Mutational analysis of a nanobody designed against ribosomal protein uL14

The target is large ribosomal subunit protein uL14, with the sequence: MKGLGIKVPRAVSTGTKLTCADNTGARVVQVVSVFGYHGVRRRQPKLGLADIATVSVKKGTPDMRRKLVRAVVIRQKKEIRRPSGLRLSFEDNAVVVVDDKNEPRGTEIKGPVAREVAIRYPRIGSMATIIV

The starting nanobody, numbered sequentially along its chain, is: QVQLVESGGGLVQAGGSLRLSCGASGTTSSMFIAGWYRQASGKQRELVASITSSGKTYYADSVKGRFTISRDNAKNTVYLQMNSLKPEDTAVYYCKANIRARSGLYGYWGQGTQVTVSS

The predicted pose of the binder on its target:
């Protein structure tokens, strides 16, 4: 008698710094704005797994620094609870850089990718060496 | 050990069709996410198509409308139906799948199968 959805608490807000886990040249990014235009009238200021944000590159290669880029959250420190009753948290809050079609711009992802992200973004899931 | 084995490659004339298969052996665990990559001579390997355990799919723009990825969970197999083949589809095609092992869903690669499309 379990639902098929997952509860993903959103704890990452505007101004939060995140690890960039791909090989685009971005290393540390900061959330500038949240893409949350689904639904009738709500824009959520916080991010969780699989959410999209505009982020500013704070550390990285010279060609990436100070750029605004679009990114998808692949790991979060805030614990999630899966329908099985399993609780899971990651060691960091991490993103990968995507284009305006939400396709990854990098070719590699360092570290694990949350299962929920791989389900929603098959191309990101396909790049993952490990999915948890 | 876990192995992915591709089949169905070969030589085909432009406009023709091929069906690639990729089966997992050495495990009772199903593929969580599976996909096909290709590498043409002198080019970087690119993701062609992928499918999740729930059936959600991705296709590269170059193959949309011509290729279809599907899966048969009972046979632990993923397929790529390639229609309206073009010479630029010539490449080695690799299967990749994430499969349950130890503490996570680990990525495994097949050996590759050659697809050659002649004009």
């Amino acid at each position: 008698m379990k639902g098929l959805g997952i509860k993903v608490p959103r704890a990452v807000s505007t101004g939060t710094k995140l690890t960039c886990a791909d090989n685009t040249g971005a290393r540390v990014v900061q959330v500038v704005s949240v893409f949350g235009y689904h639904g009738v009238r709500r824009r959520q200021p916080k991010l969780g797994l699989a959410d999209i944000a505009t982020v500013s590159v704070k550390k990285g290669t010279p060609d990436m620094r100070r750029k605004l880029v679009r990114a998808v959250v692949i790991r979060q420190k805030k614990e999630i609870r899966r329908p099985s009753g399993l609780r899971l948290s990651f060691e960091d809050n991490a993103v990968v850089v995507v284009d305006d079609k939400n396709e990854p711009r990098g070719t590699e992802i360092k570290g694990p990718v949350a299962r929920e992200v791989a389900i929603r973004y098959p191309r990101i899931g396909s790049m993952a060496t490990i999915i948890v | 050990q876990v192995q992915l084995v591709e089949s169905g490659g070969g030589l085909v004339q432009a406009g023709g069709s091929l069906r690639l298969s990729c089966g997992a052996s050495g495990t009772t665990s199903s593929m969580f996410i599976a996909g096909w990559y290709r590498q043409a001579s002198g080019k970087q390997r690119e993701l062609v198509a992928s499918i999740t355990s729930s059936g959600k799919t991705y296709y590269a723009d170059s193959v949309k409308g011509r290729f279809t990825i599907s899966r048969d969970n009972a046979k632990n197999t993923v397929y790529l139906q390639m229609n309206s083949l073009k010479p630029e589809d010539t490449a080695v095609y690799y299967c990749k799948a994430n499969i349950r092992a130890r503490s996570g869903l680990y990525g495994y690669w097949g050996q590759g199968t050659q697809v050659t499309v002649s004009s």

All structures and outcomes described here are computational predictions, and none has been measured.

The first step makes the nanobody mutations F32L/Y106M. F32 in CDR1 rests against target residues R115, I119 and I131, while Y106 in CDR3 contacts target I130. Predicted binding is weaker, and the starting design remains the parent sequence. The variant cannot be placed reliably on the target, so its contacts offer no explanation.

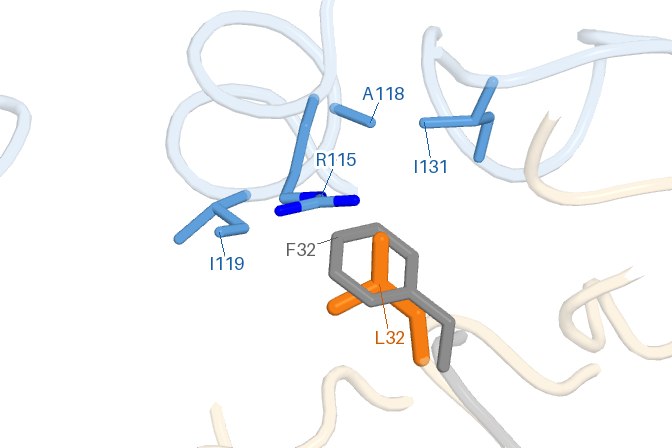
F32L is shown with target R115, A118, I119 and I131, with the old side chain in gray, the new one in orange and the target residues in blue. Here and below, any dashes link polar atoms that lie close in one sampled model; only those that persist from model to model count as bonds in the text.

The second step, F32L/G104F, pairs the same leucine with a mutation of a CDR3 glycine that only grazes target I131. It scores far below the parent sequence and again yields no dependable binding geometry. Leucine may cover less of the target than the aromatic ring does, and bulk at position 104 may add a penalty, but neither effect is isolated.

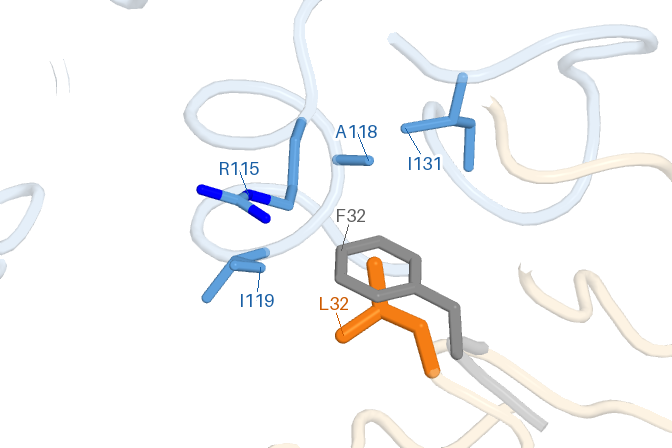
F32L is shown beside target R115, A118, I119 and I131.

I33N/S50K alters CDR1 residue I33, which lies against target P122 and G125, and CDR2 residue S50, which hydrogen bonds to target S126. The pair is predicted to be severely damaging. The modelled complex is uncertain, but a polar amide and a long, charged side chain plausibly suit this closely fitted surface poorly.

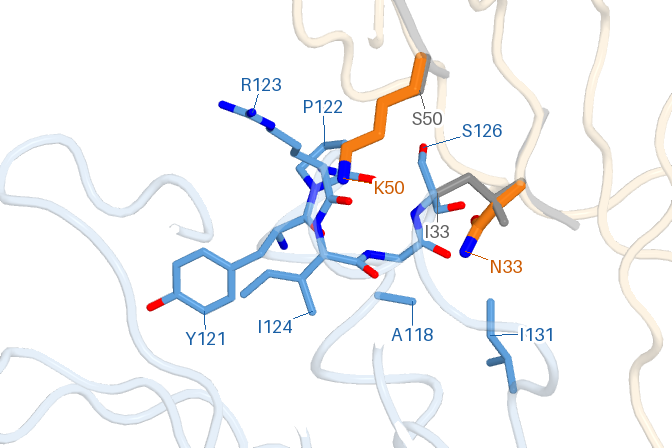
I33N/S50K is overlaid on the parent's pose, with target A118, Y121 through S126, and I131.

In T57L/K96L, the CDR2 threonine being replaced makes marginal contact with target P122, whereas the CDR3 lysine hydrogen bonds to the target backbone at S126 and A128. Predicted binding is much weaker, and no reliable arrangement emerges. A leucine side chain cannot donate those bonds, which makes K96L the likelier cause.

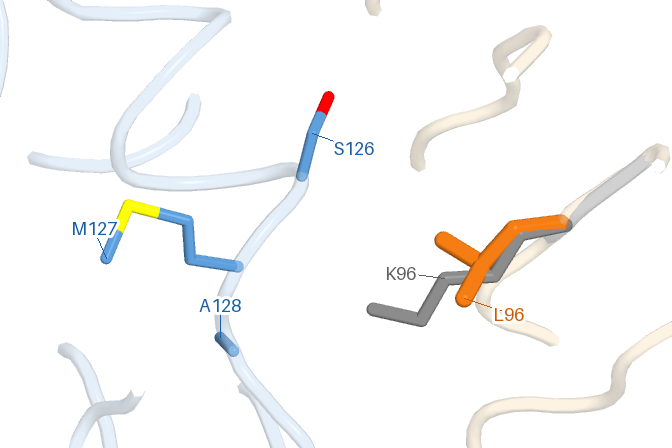
K96L is overlaid on the parent's pose, with target S126, M127 and A128.

The next step, S50V/G104A, removes the hydroxyl that bonds to target S126 and adds a methyl group to the glycine near target I131. It greatly boosts predicted binding, and the variant becomes the parent sequence. V50 settles against target P122 and S126, although framework L47 loses its contact with S126, and A104 only skims target I130, I131 and V132. Nonpolar packing at position 50 may therefore be worth more than the hydrogen bond it replaces.

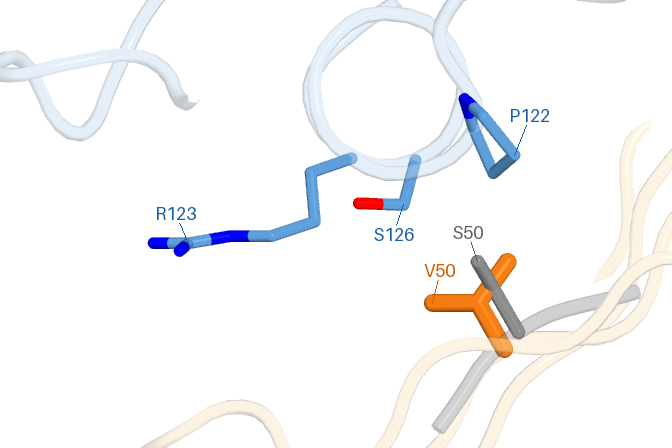
S50V is shown with target P122, R123 and S126.

R100A/Y106L changes two CDR3 residues: an arginine close to the similarly charged target R115, and the tyrosine on target I130. Predicted binding is essentially unchanged, and the pair is not kept. A100 makes no persistent contact, while L106 still meets I130. Unless the effects cancel, neither the apparent repulsion nor the aromatic ring matters much.

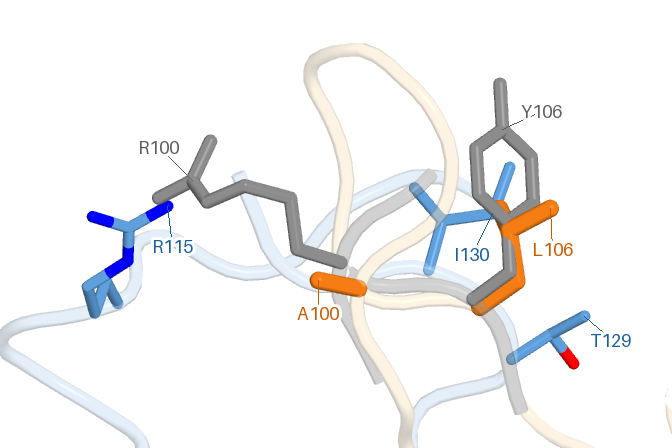
R100A/Y106L is shown with target R115, T129 and I130.

I33V shortens the side chain that contacts target P122 and G125. The mutation is predicted to be tolerated but offers no gain, so I33 stays. Valine touches target G125, S126 and I131, suggesting that a slightly smaller branched hydrophobe can find comparable packing here.

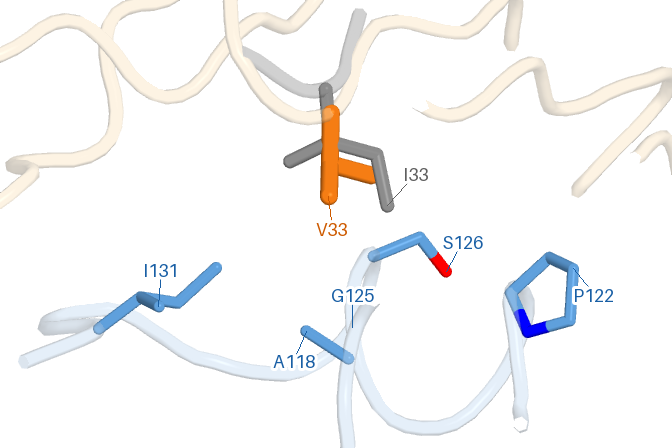
I33V is shown among target A118, P122, G125, S126 and I131.

G107A modifies a CDR3 glycine whose backbone hydrogen bonds to that of target T129. Predicted binding is stronger, and A107 joins the parent sequence. The backbone bond persists and the alanine now also packs against T129, although nanobody K96 loses its bond to target A128. The added contact probably helps, as may the lower flexibility of alanine.

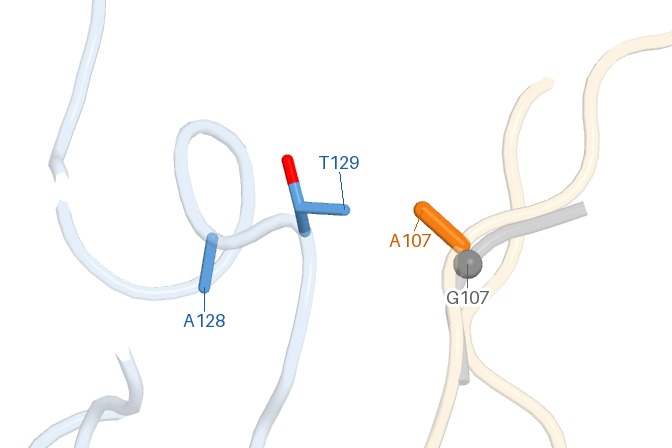
G107A is shown next to target A128 and T129.

V50S returns the valine lying against target P122 and S126 to serine. This variant scores below the parent sequence, and valine is retained. The serine makes only slight contact with S126. As a single mutation, it shows that V50 contributes to predicted binding in its own right, most likely through nonpolar packing.

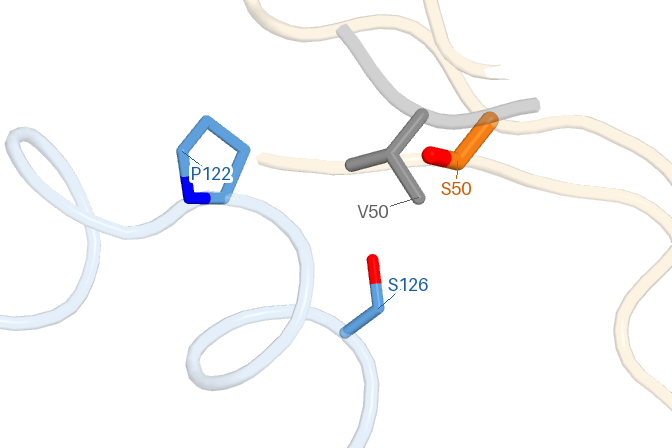
V50S is shown with target P122 and S126.

F32I/T52I replaces the ring spanning target R115, I119 and I131, together with a CDR2 threonine on target P122. The combination sharply diminishes predicted binding. I52 reaches both I119 and P122, but I32 has no lasting contact with the target. Loss of the ring is the more plausible cause, since a shorter, branched side chain seems unable to bridge the same surface.

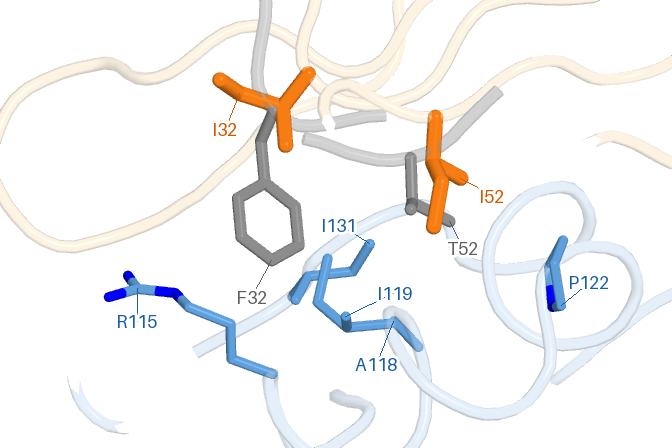
F32I/T52I is shown with target R115, A118, I119, P122 and I131.

T57I/A104L enlarges two peripheral residues, the first brushing target P122 and the second target I130, I131 and V132. The variant scores level with the parent sequence and is not adopted. I57 has no consistent partner, while L104 lies against I130 and V132. The contacts do not explain why this extra packing brings no benefit.

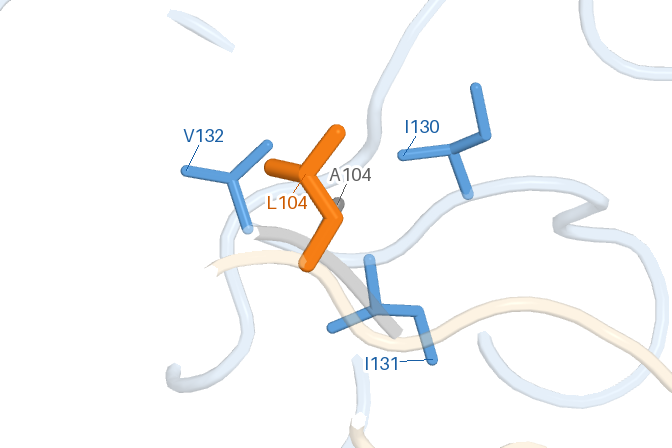
A104L is shown beside target I130, I131 and V132.

Y106I exchanges the tyrosine on target I130 for a branched aliphatic residue. It is predicted to be neutral, leaving the parent sequence as it is. Isoleucine maintains the contact, as leucine does, so this position appears to accept several hydrophobic shapes.

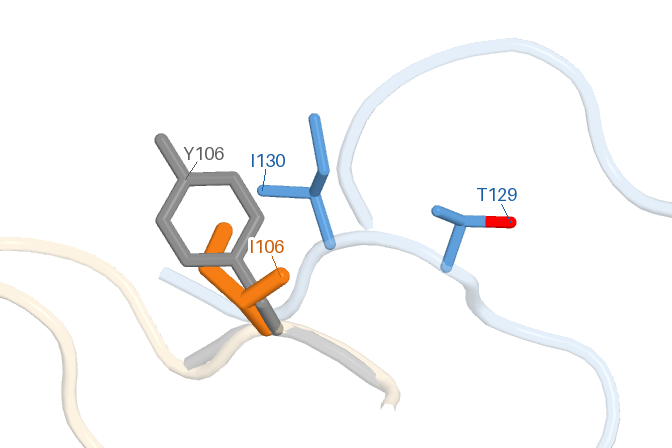
Y106I is shown with target T129 and I130.

I33R/A104G substitutes the isoleucine on target P122 and G125 and removes the methyl group near the target's C-terminal residues. Predicted binding is far weaker, with no trustworthy placement of the nanobody. Because the starting design accommodates G104, suspicion falls on the arginine, which puts bulk and charge where isoleucine and valine both fit.

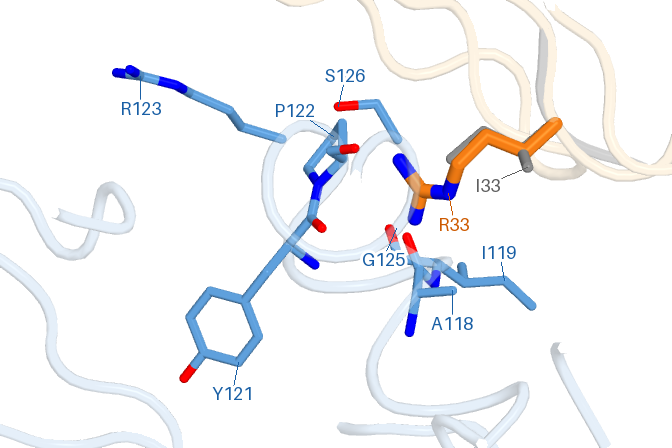
I33R is overlaid on the parent's pose, with target A118, I119, Y121, P122, R123, G125 and S126.

F32P/S53D mutates the phenylalanine on target R115, I119 and I131, along with a CDR2 serine that has no regular target contact. This step is predicted to be highly damaging. Neither new residue engages the target steadily. Proline gives up the aromatic packing and may distort CDR1, although a cost from the aspartate cannot be excluded.

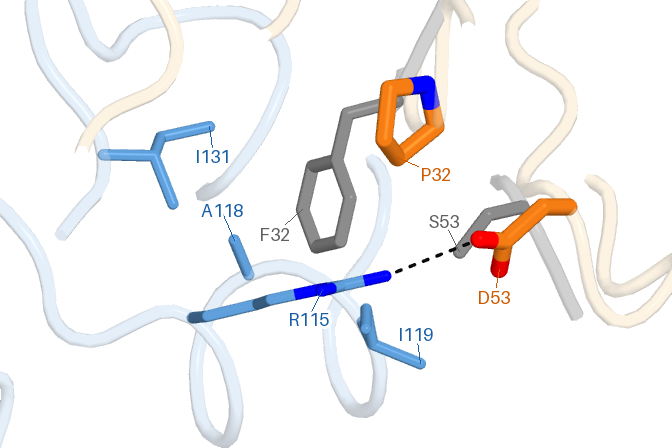
F32P/S53D is shown with target R115, A118, I119 and I131.

Y58D/L105F acts on two loops. Y58 in CDR2 contacts target E103 and R123 and hydrogen bonds to the latter, while L105 in CDR3 meets target I131 through both packing and a backbone hydrogen bond. The pair is predicted to be advantageous and enters the parent sequence. D58 forms a salt bridge with R123, despite lying near the negative E103, and F105 preserves both I131 interactions while extending to target R115. Elsewhere, nanobody I33 gains contact with I131, the backbone of nanobody Y59 bonds to R123, and framework K64 approaches that arginine's like charge. Either the salt bridge or the larger ring could account for the gain.

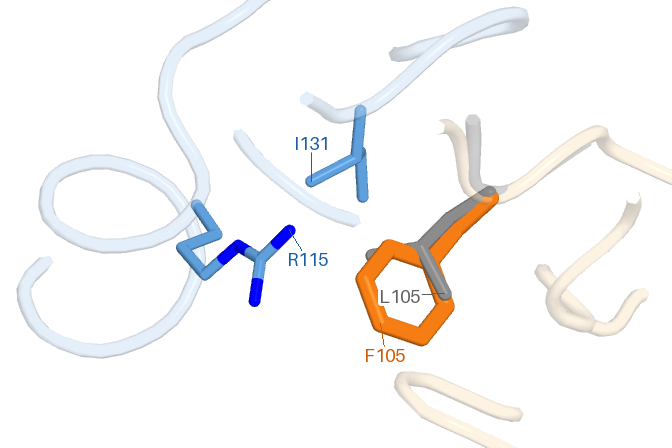
L105F is shown with target R115 and I131.

A104P/F105L replaces the alanine lightly touching target I130, I131 and V132, and the phenylalanine on target R115 and I131. The variant scores far below the parent sequence and is discarded. P104 contacts I130, L105 keeps its packing and backbone bond with I131 but misses R115, and nanobody L47 loses the contact with target S126 that it has regained in the parent. The lost ring may contribute, as may strain from a proline beside the backbone pairing.

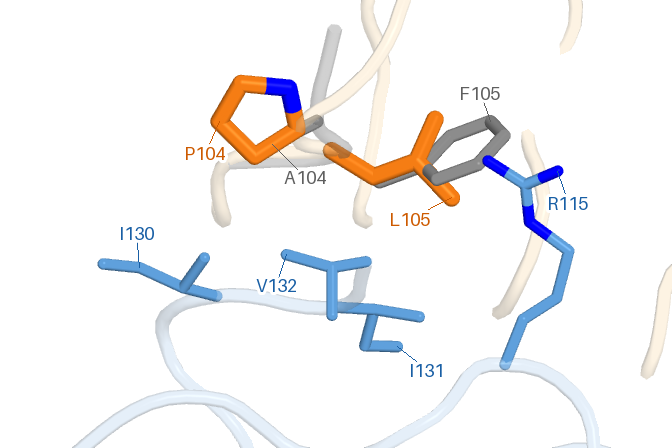
A104P/F105L is shown with target R115, I130, I131 and V132.

The best design overall carries S50V/Y58D/G104A/L105F/A107 in place of the starting residues, the last arising from G107A. Its interface is modelled with confidence, and its predicted binding is much stronger than that of the starting nanobody.

Its sequence is: QVQLVESGGGLVQAGGSLRLSCGASGTTSSMFIAGWYRQASGKQRELVAVITSSGKTDYADSVKGRFTISRDNAKNTVYLQMNSLKPEDTAVYYCKANIRARSAFYAYWGQGTQVTVSS

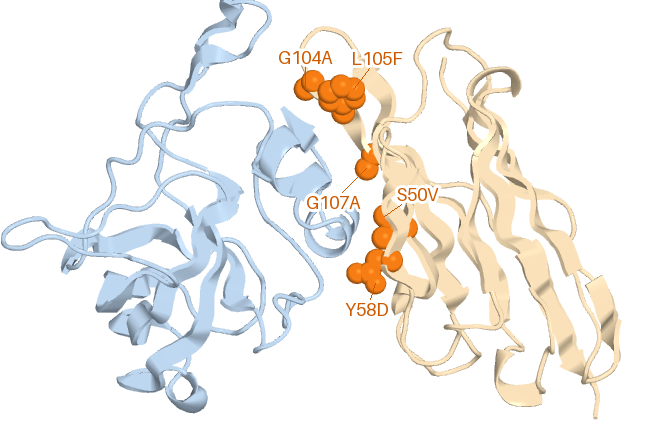
The whole final complex is shown with the target in pale blue, the nanobody in pale orange and the side chains that differ from the start as orange spheres.

The predictions favor a binder that covers the target's helical surface from R115 to S126 and pairs with its C-terminal backbone. On the helical side, they prefer phenylalanine at nanobody position 32, isoleucine or valine at 33, and valine over serine at 50. In CDR3, positions 105 and 107 form backbone bonds to target I131 and T129, with alanine preferred to glycine at 107. Phenylalanine at 105 and aspartate at 58, facing target R115 and R123 respectively, are favored as a pair. Nanobody Y37, K56, K96 and N98 supply hydrogen bonds to the target backbone, although only K96 is varied here. Position 106 accepts tyrosine, leucine or isoleucine.

The changes to avoid, according to these predictions, are removing the ring at 32, placing polar or charged residues at 33, introducing lysine at 50, replacing K96 with a hydrophobe, and putting proline or phenylalanine at 104. Each of these cautions is inferred from paired mutations, and the one at position 32 has the most repeated support.